The target, a fibronectin type-III domain-containing protein from Eucampia antarctica (possibly a single domain of it): MTTPSQPKPTLVEATETVISVDFSPEASVQKYELKWKDYAAQSWDSKQVEFTTSDGKINVEVTNLNPGTTYCLKLVAEGKEEGPELIVDTETIGCTPKQKTCCTVQ

The starting design, a 79-residue minibinder: SREAERRALERELRVWERKLRRYYERRRFLREVLAEARAAGASPAVIRHIEFQIARTEFRIIRAIFSIREILRALRALQ

The site ran across the target's strands, around L11, D22 and I87 to D89, and onto the loop region from E91 towards the C-terminus. The binder's first helix laid E12, V15 and W16 against target L11, with salt bridges on either side, while its second helix brought R60 and R63 to target D89. All the structures and binding effects here were computed rather than measured, and may be mistaken.

The first trial checked R60Y in silico, and it looked like a large downgrade. Binder R60, on the second helix, had packed against target D89, formed a salt bridge with it and hydrogen-bonded to the backbone of G68. With tyrosine there, the complex could not be modelled with confidence. A broad, rigid ring may fit poorly where a slender chain had lain.

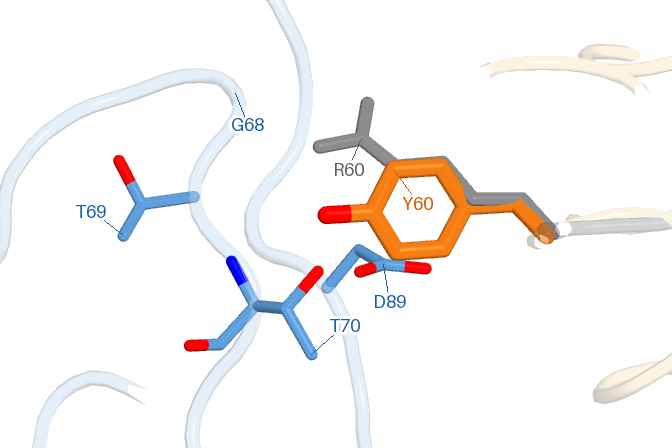
Binder R60Y, laid onto the earlier pose near target G68, T70 and D89, with the old side chain gray, the new one orange and target residues blue. Only one of the repeated predictions is pictured each time, with dashes for its possible hydrogen bonds; the text counts only contacts that most of the models share.

The E5L/E36D mutations were predicted to compromise affinity severely. Both glutamates were on the first helix, E5 pairing with target K57 and E36 with target K100, and the variant had no reliable placement. Leucine cannot make a salt bridge, and aspartate keeps the charge but shortens the reach. Either could have been responsible.

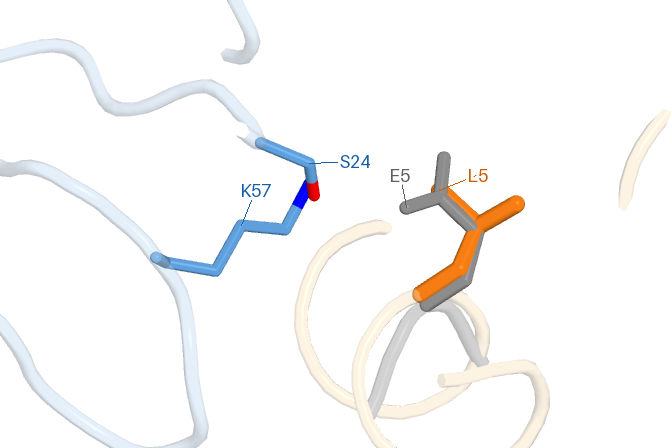
Binder E5L, laid onto the earlier pose beside target S24 and K57.

When E5D/R26N was introduced, predicted binding improved. Binder D5 kept the salt bridge to target K57 and added a hydrogen bond to S24. Farther along the first helix, R26 had only grazed target T92, whereas N26 packed against T96, and nearby binder F29 gained contacts with target C95, T96 and P97. The smaller residue may have let that loop settle against the helix, though the trial could not divide the credit between the mutations. Both were carried forward in the new running best.

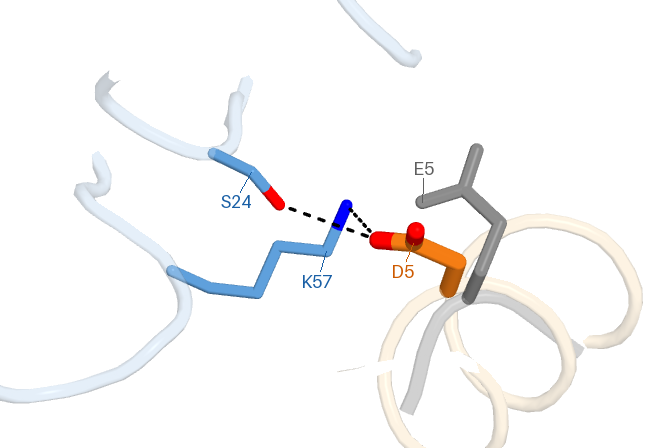
Binder E5D with target S24 and K57.

In the modelled complex, E12Q was a strongly affinity-reducing change. Binder E12, on the first helix, had rested against target T10 and L11 and hydrogen-bonded to the L11 backbone. Glutamine is nearly the same shape, yet it gave no dependable binding mode. That pointed to the carboxylate itself, a stronger acceptor for a backbone NH than a neutral amide.

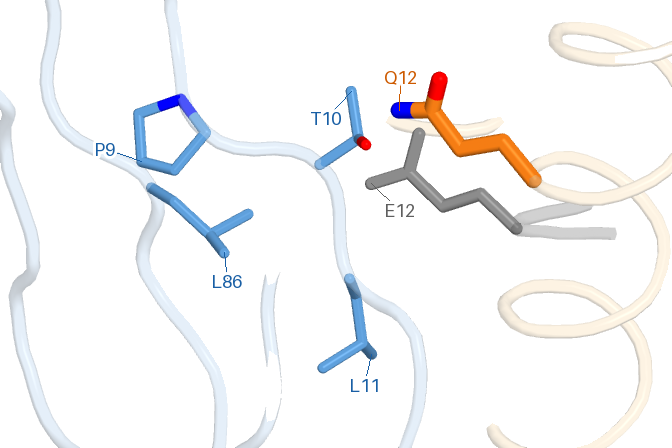
Binder E12Q with target P9, T10, L11 and L86.

Tested in silico, E12I looked like a major step down. Isoleucine offered hydrocarbon surface to target T10 and L11, but its side chain cannot hydrogen-bond to the strand backbone, and the binder's position became uncertain. Nonpolar packing apparently could not stand in for the glutamate.

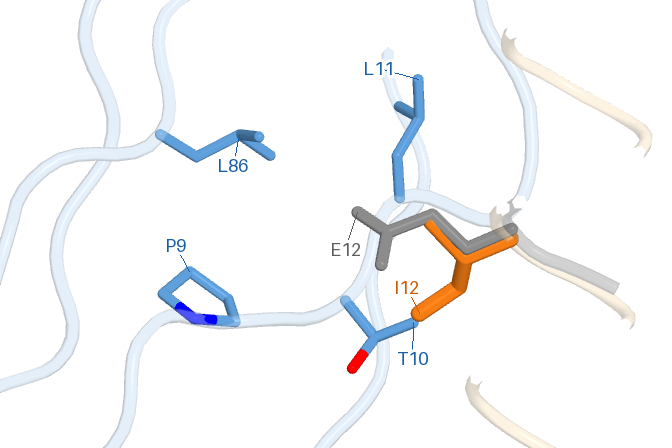
Binder E12I, laid onto the earlier pose by target T10, L11 and L86.

The R60H mutation was expected to cost a great deal of affinity. In place of the arginine's contacts with target G68 and D89, no convincing arrangement emerged. Histidine is shorter and mostly uncharged at neutral pH, and like tyrosine it puts a ring close to the helix. These two substitutions could not distinguish a requirement for charge from one for shape.

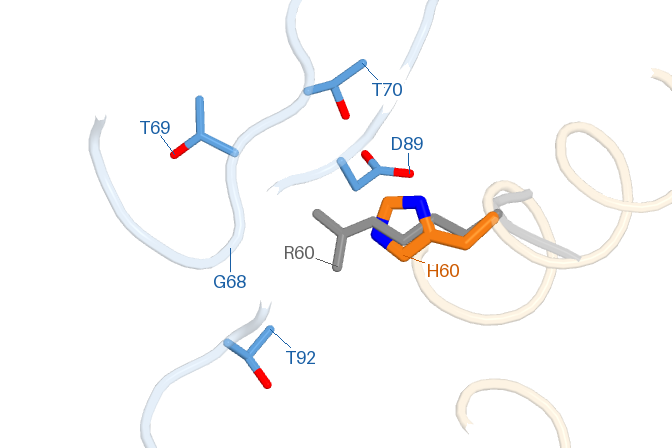
Binder R60H, laid onto the earlier pose near target G68, T70, D89 and T92.

With Q53W placed in the running best, computed binding weakened. Binder Q53, on the second helix, had hydrogen-bonded to the backbone of target C103, whereas the tryptophan made no lasting contact. Binder F29 also lost its packing against target C95 and T96, which suggested that the bulky indole disturbed the seating of the neighbouring loop.

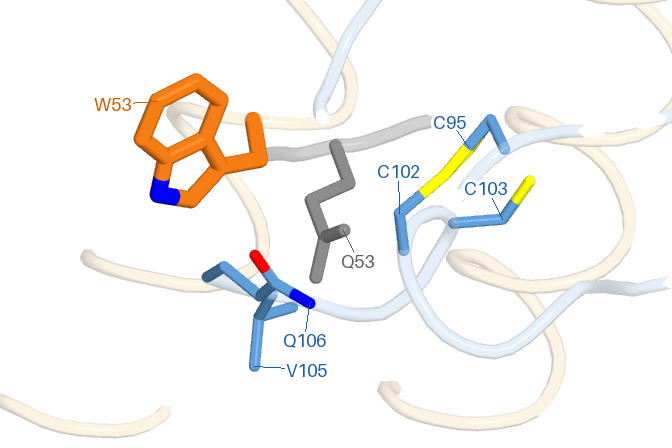
Binder Q53W with target C95, C102 and C103.

For the complex, N26E/A45G was predicted to reduce affinity sharply. Binder N26 had sat against target T96, while A45, on the second helix, only brushed target Q106. The variant could not be placed with any certainty. Glutamate adds length and charge beside the loop, and glycine tends to destabilize a helix, so both were plausible causes.

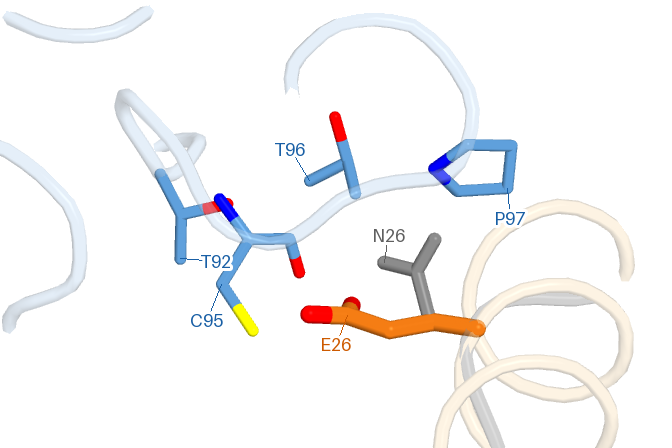
Binder N26E, laid onto the earlier pose by target T92, C95, T96 and P97.

An in silico check of E12D/V46Y showed a large downgrade. The contacts at stake were those of binder E12 with target T10 and L11, and of V46, on the second helix, with target T104; no trustworthy complex remained. Aspartate might fall short of the L11 backbone, and tyrosine might crowd the target's tail. Because they came together, aspartate alone remained untested at position 12.

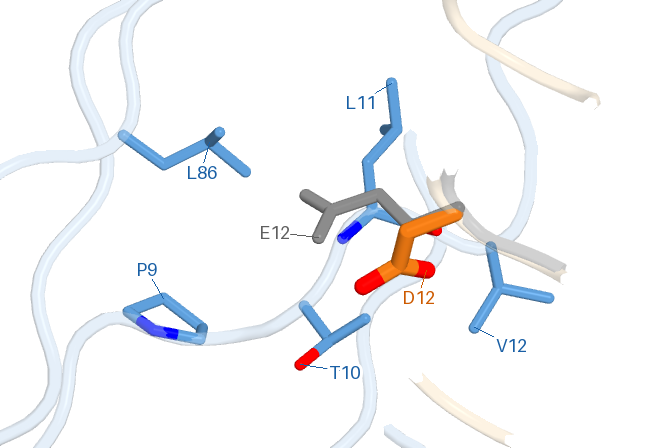
Binder E12D, laid onto the earlier pose by target T10, L11 and V12.

The A8K mutation badly compromised predicted affinity. Binder A8, on the first helix, had made only glancing contact with target T10, D22 and K57, so its contacts did not explain why the lysine variant lacked a well-defined pose. Perhaps there was room only for a small residue, or the new positive charge sat too near target K57 and binder R11.

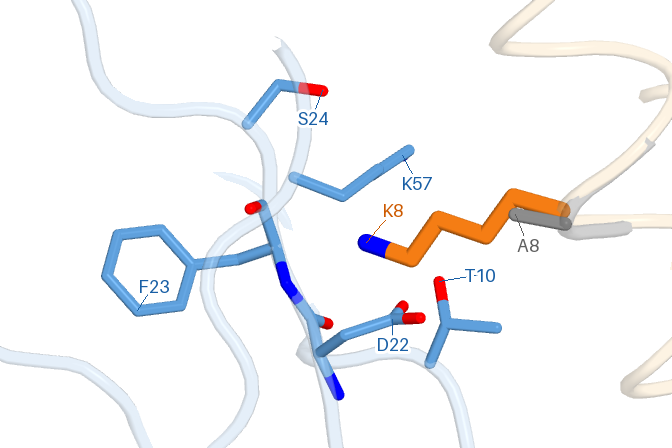
Binder A8K, laid onto the earlier pose among target T10, D22 and K57.

When R60M went into the running best, modelled binding improved. Methionine kept the packing against target D89 but gave up the salt bridge and the hydrogen bond to G68. Elsewhere, binder K19 gained packing on target L11, R22 gained packing on E91, and Y23 switched its hydrogen bond from D89 to E91. The hydrogen bonds from binder D5 to target S24 and from Q53 to C103 disappeared, so neither was indispensable.

The charge at position 60 was evidently dispensable too, perhaps because binder R63 still paired with D89. What arginine and methionine share, and tyrosine and histidine lack, is a flexible, unbranched chain, so shape was the likelier requirement. M60 joined D5 and N26 in the running best.

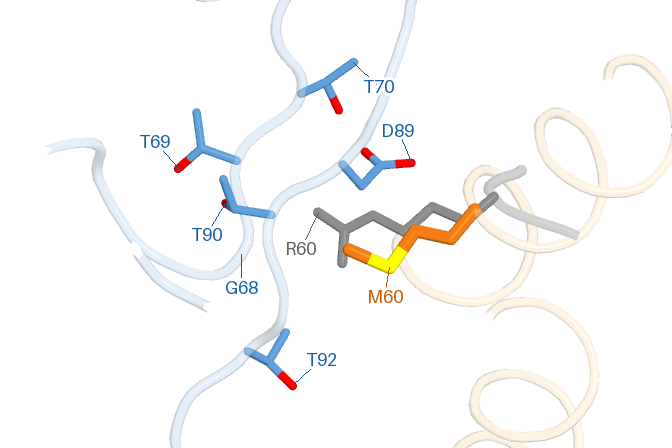
Binder R60M with target G68, T70, D89 and T92.

At this interface, R22N was computed to be a heavily affinity-reducing change. Binder R22, on the first helix, had both lain against target E91 and formed a salt bridge with it, and the asparagine variant found no secure placement. Short and neutral, asparagine could probably supply neither the reach nor the charge that this glutamate called for.

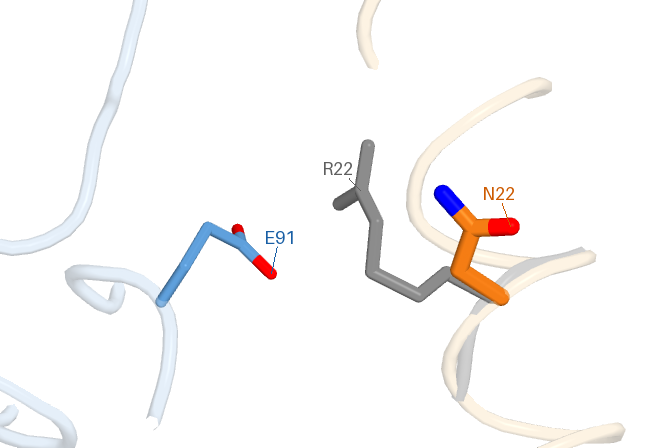
Binder R22N, laid onto the earlier pose beside target E91.

Examined in silico, L30V/H49S looked like a substantial downgrade. Binder L30, on the first helix, had been at the margin of target C95 and C103. H49, on the second, had packed against C103 and hydrogen-bonded to the backbone of C102. The resulting complex was too uncertain to read. Both replacements are smaller and may have left this cysteine-rich segment unsupported, but their effects were not separated.

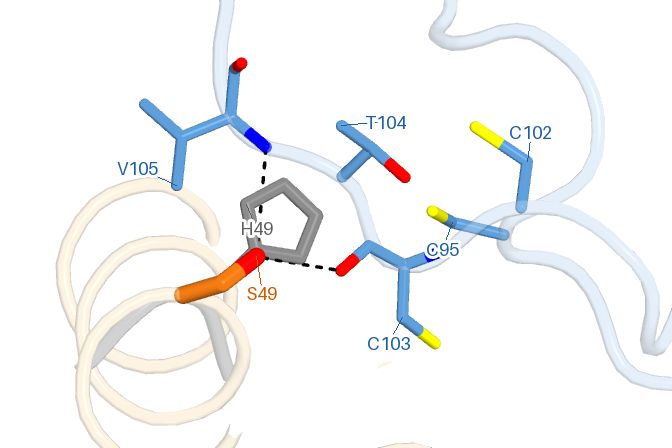
Binder H49S with target C95, C102, C103 and T104.

The N26R mutation was predicted to damage affinity greatly. It restored the starting residue in place of the asparagine that touched target T96, and the model no longer settled on a credible pose. This isolated the value of N26 in the current background, probably as a compact, neutral neighbour for the loop. The starting design had accommodated arginine, however, so the size of the penalty seemed to depend on D5, M60 or both.

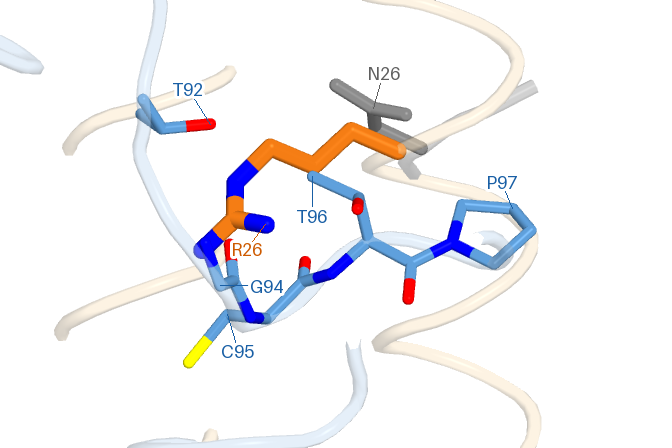
Binder N26R, laid onto the earlier pose by target T92, C95, T96 and P97.

On introducing E12Y, expected binding became much weaker. A bulky ring replaced the glutamate that had met target T10 and L11, and the binding mode was again unresolved. Alongside glutamine and isoleucine, this supported the inference that the strand edge preferred a carboxylate to a neutral side chain, whether polar, aliphatic or aromatic.

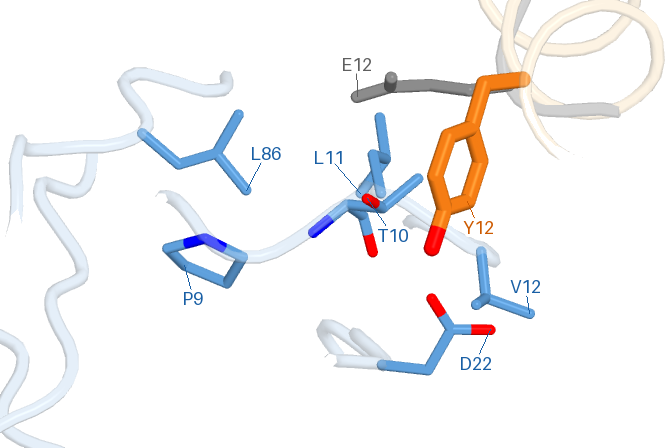
Binder E12Y, laid onto the earlier pose near target T10, L11, V12 and D22.

For the binder on its target, W16Y was predicted to be roughly affinity-neutral. Binder W16, on the first helix, had covered target L11 and V88. Tyrosine kept L11 and traded the V88 contact for a hydrogen bond to the backbone of I87. Meanwhile binder M60 gained packing on target T92, and K19 lost its packing on L11. The gains and losses apparently balanced, and the running best kept its tryptophan.

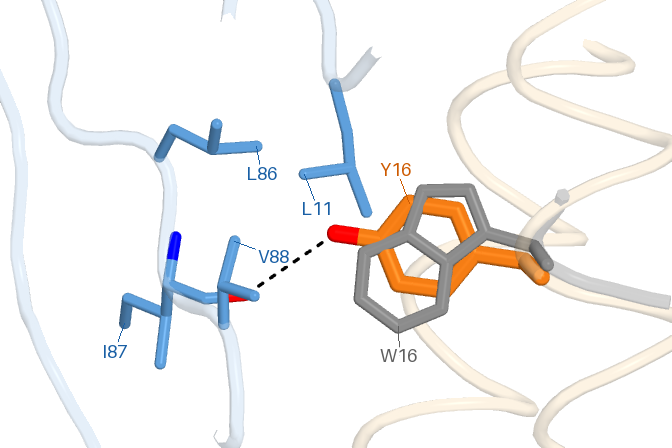
Binder W16Y with target L11, I87 and V88.

The best design overall was E5D/R26N/R60M, with a confidently modelled interface and predicted binding far better than that of the start.

Its sequence: SREADRRALERELRVWERKLRRYYENRRFLREVLAEARAAGASPAVIRHIEFQIARTEFMIIRAIFSIREILRALRALQ

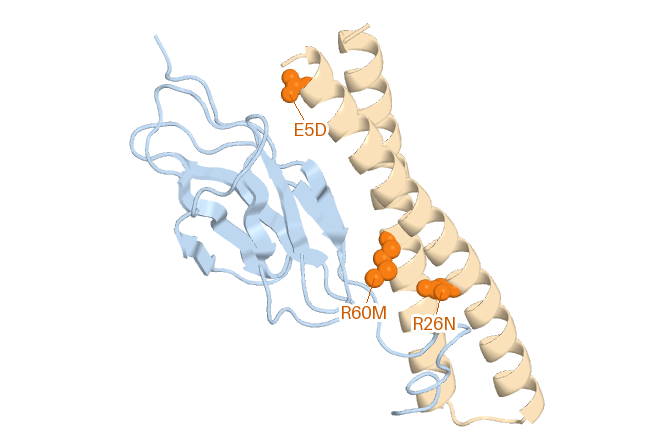
The whole final complex, with the target pale blue, the binder pale orange and the side chains that differ from the start as orange spheres.

Along the target's strands, the predictions favored a glutamate at binder position 12 for the L11 backbone, with V15 and an aromatic at 16, either tryptophan or tyrosine, covering the L11 side chain. Around these lay complementary charges: binder D5, R11 and E70 faced target K57, D22 and K8, K19 and R22 faced E91, and R63 faced D89. Of these, R22 had the most direct support, while most were never varied alone. Position 60 did best with a flexible, unbranched chain against D89, methionine outdoing arginine.

On the target's C-terminal stretch, the models favored a compact asparagine at binder position 26 and F29 across target C95 to P97, with H49 and Q53 retained beside the cysteines. They argued against rings at 60, neutral replacements at 12, lysine at 8, a short neutral residue at 22, tryptophan at 53, and arginine at 26 once D5 and M60 were in place.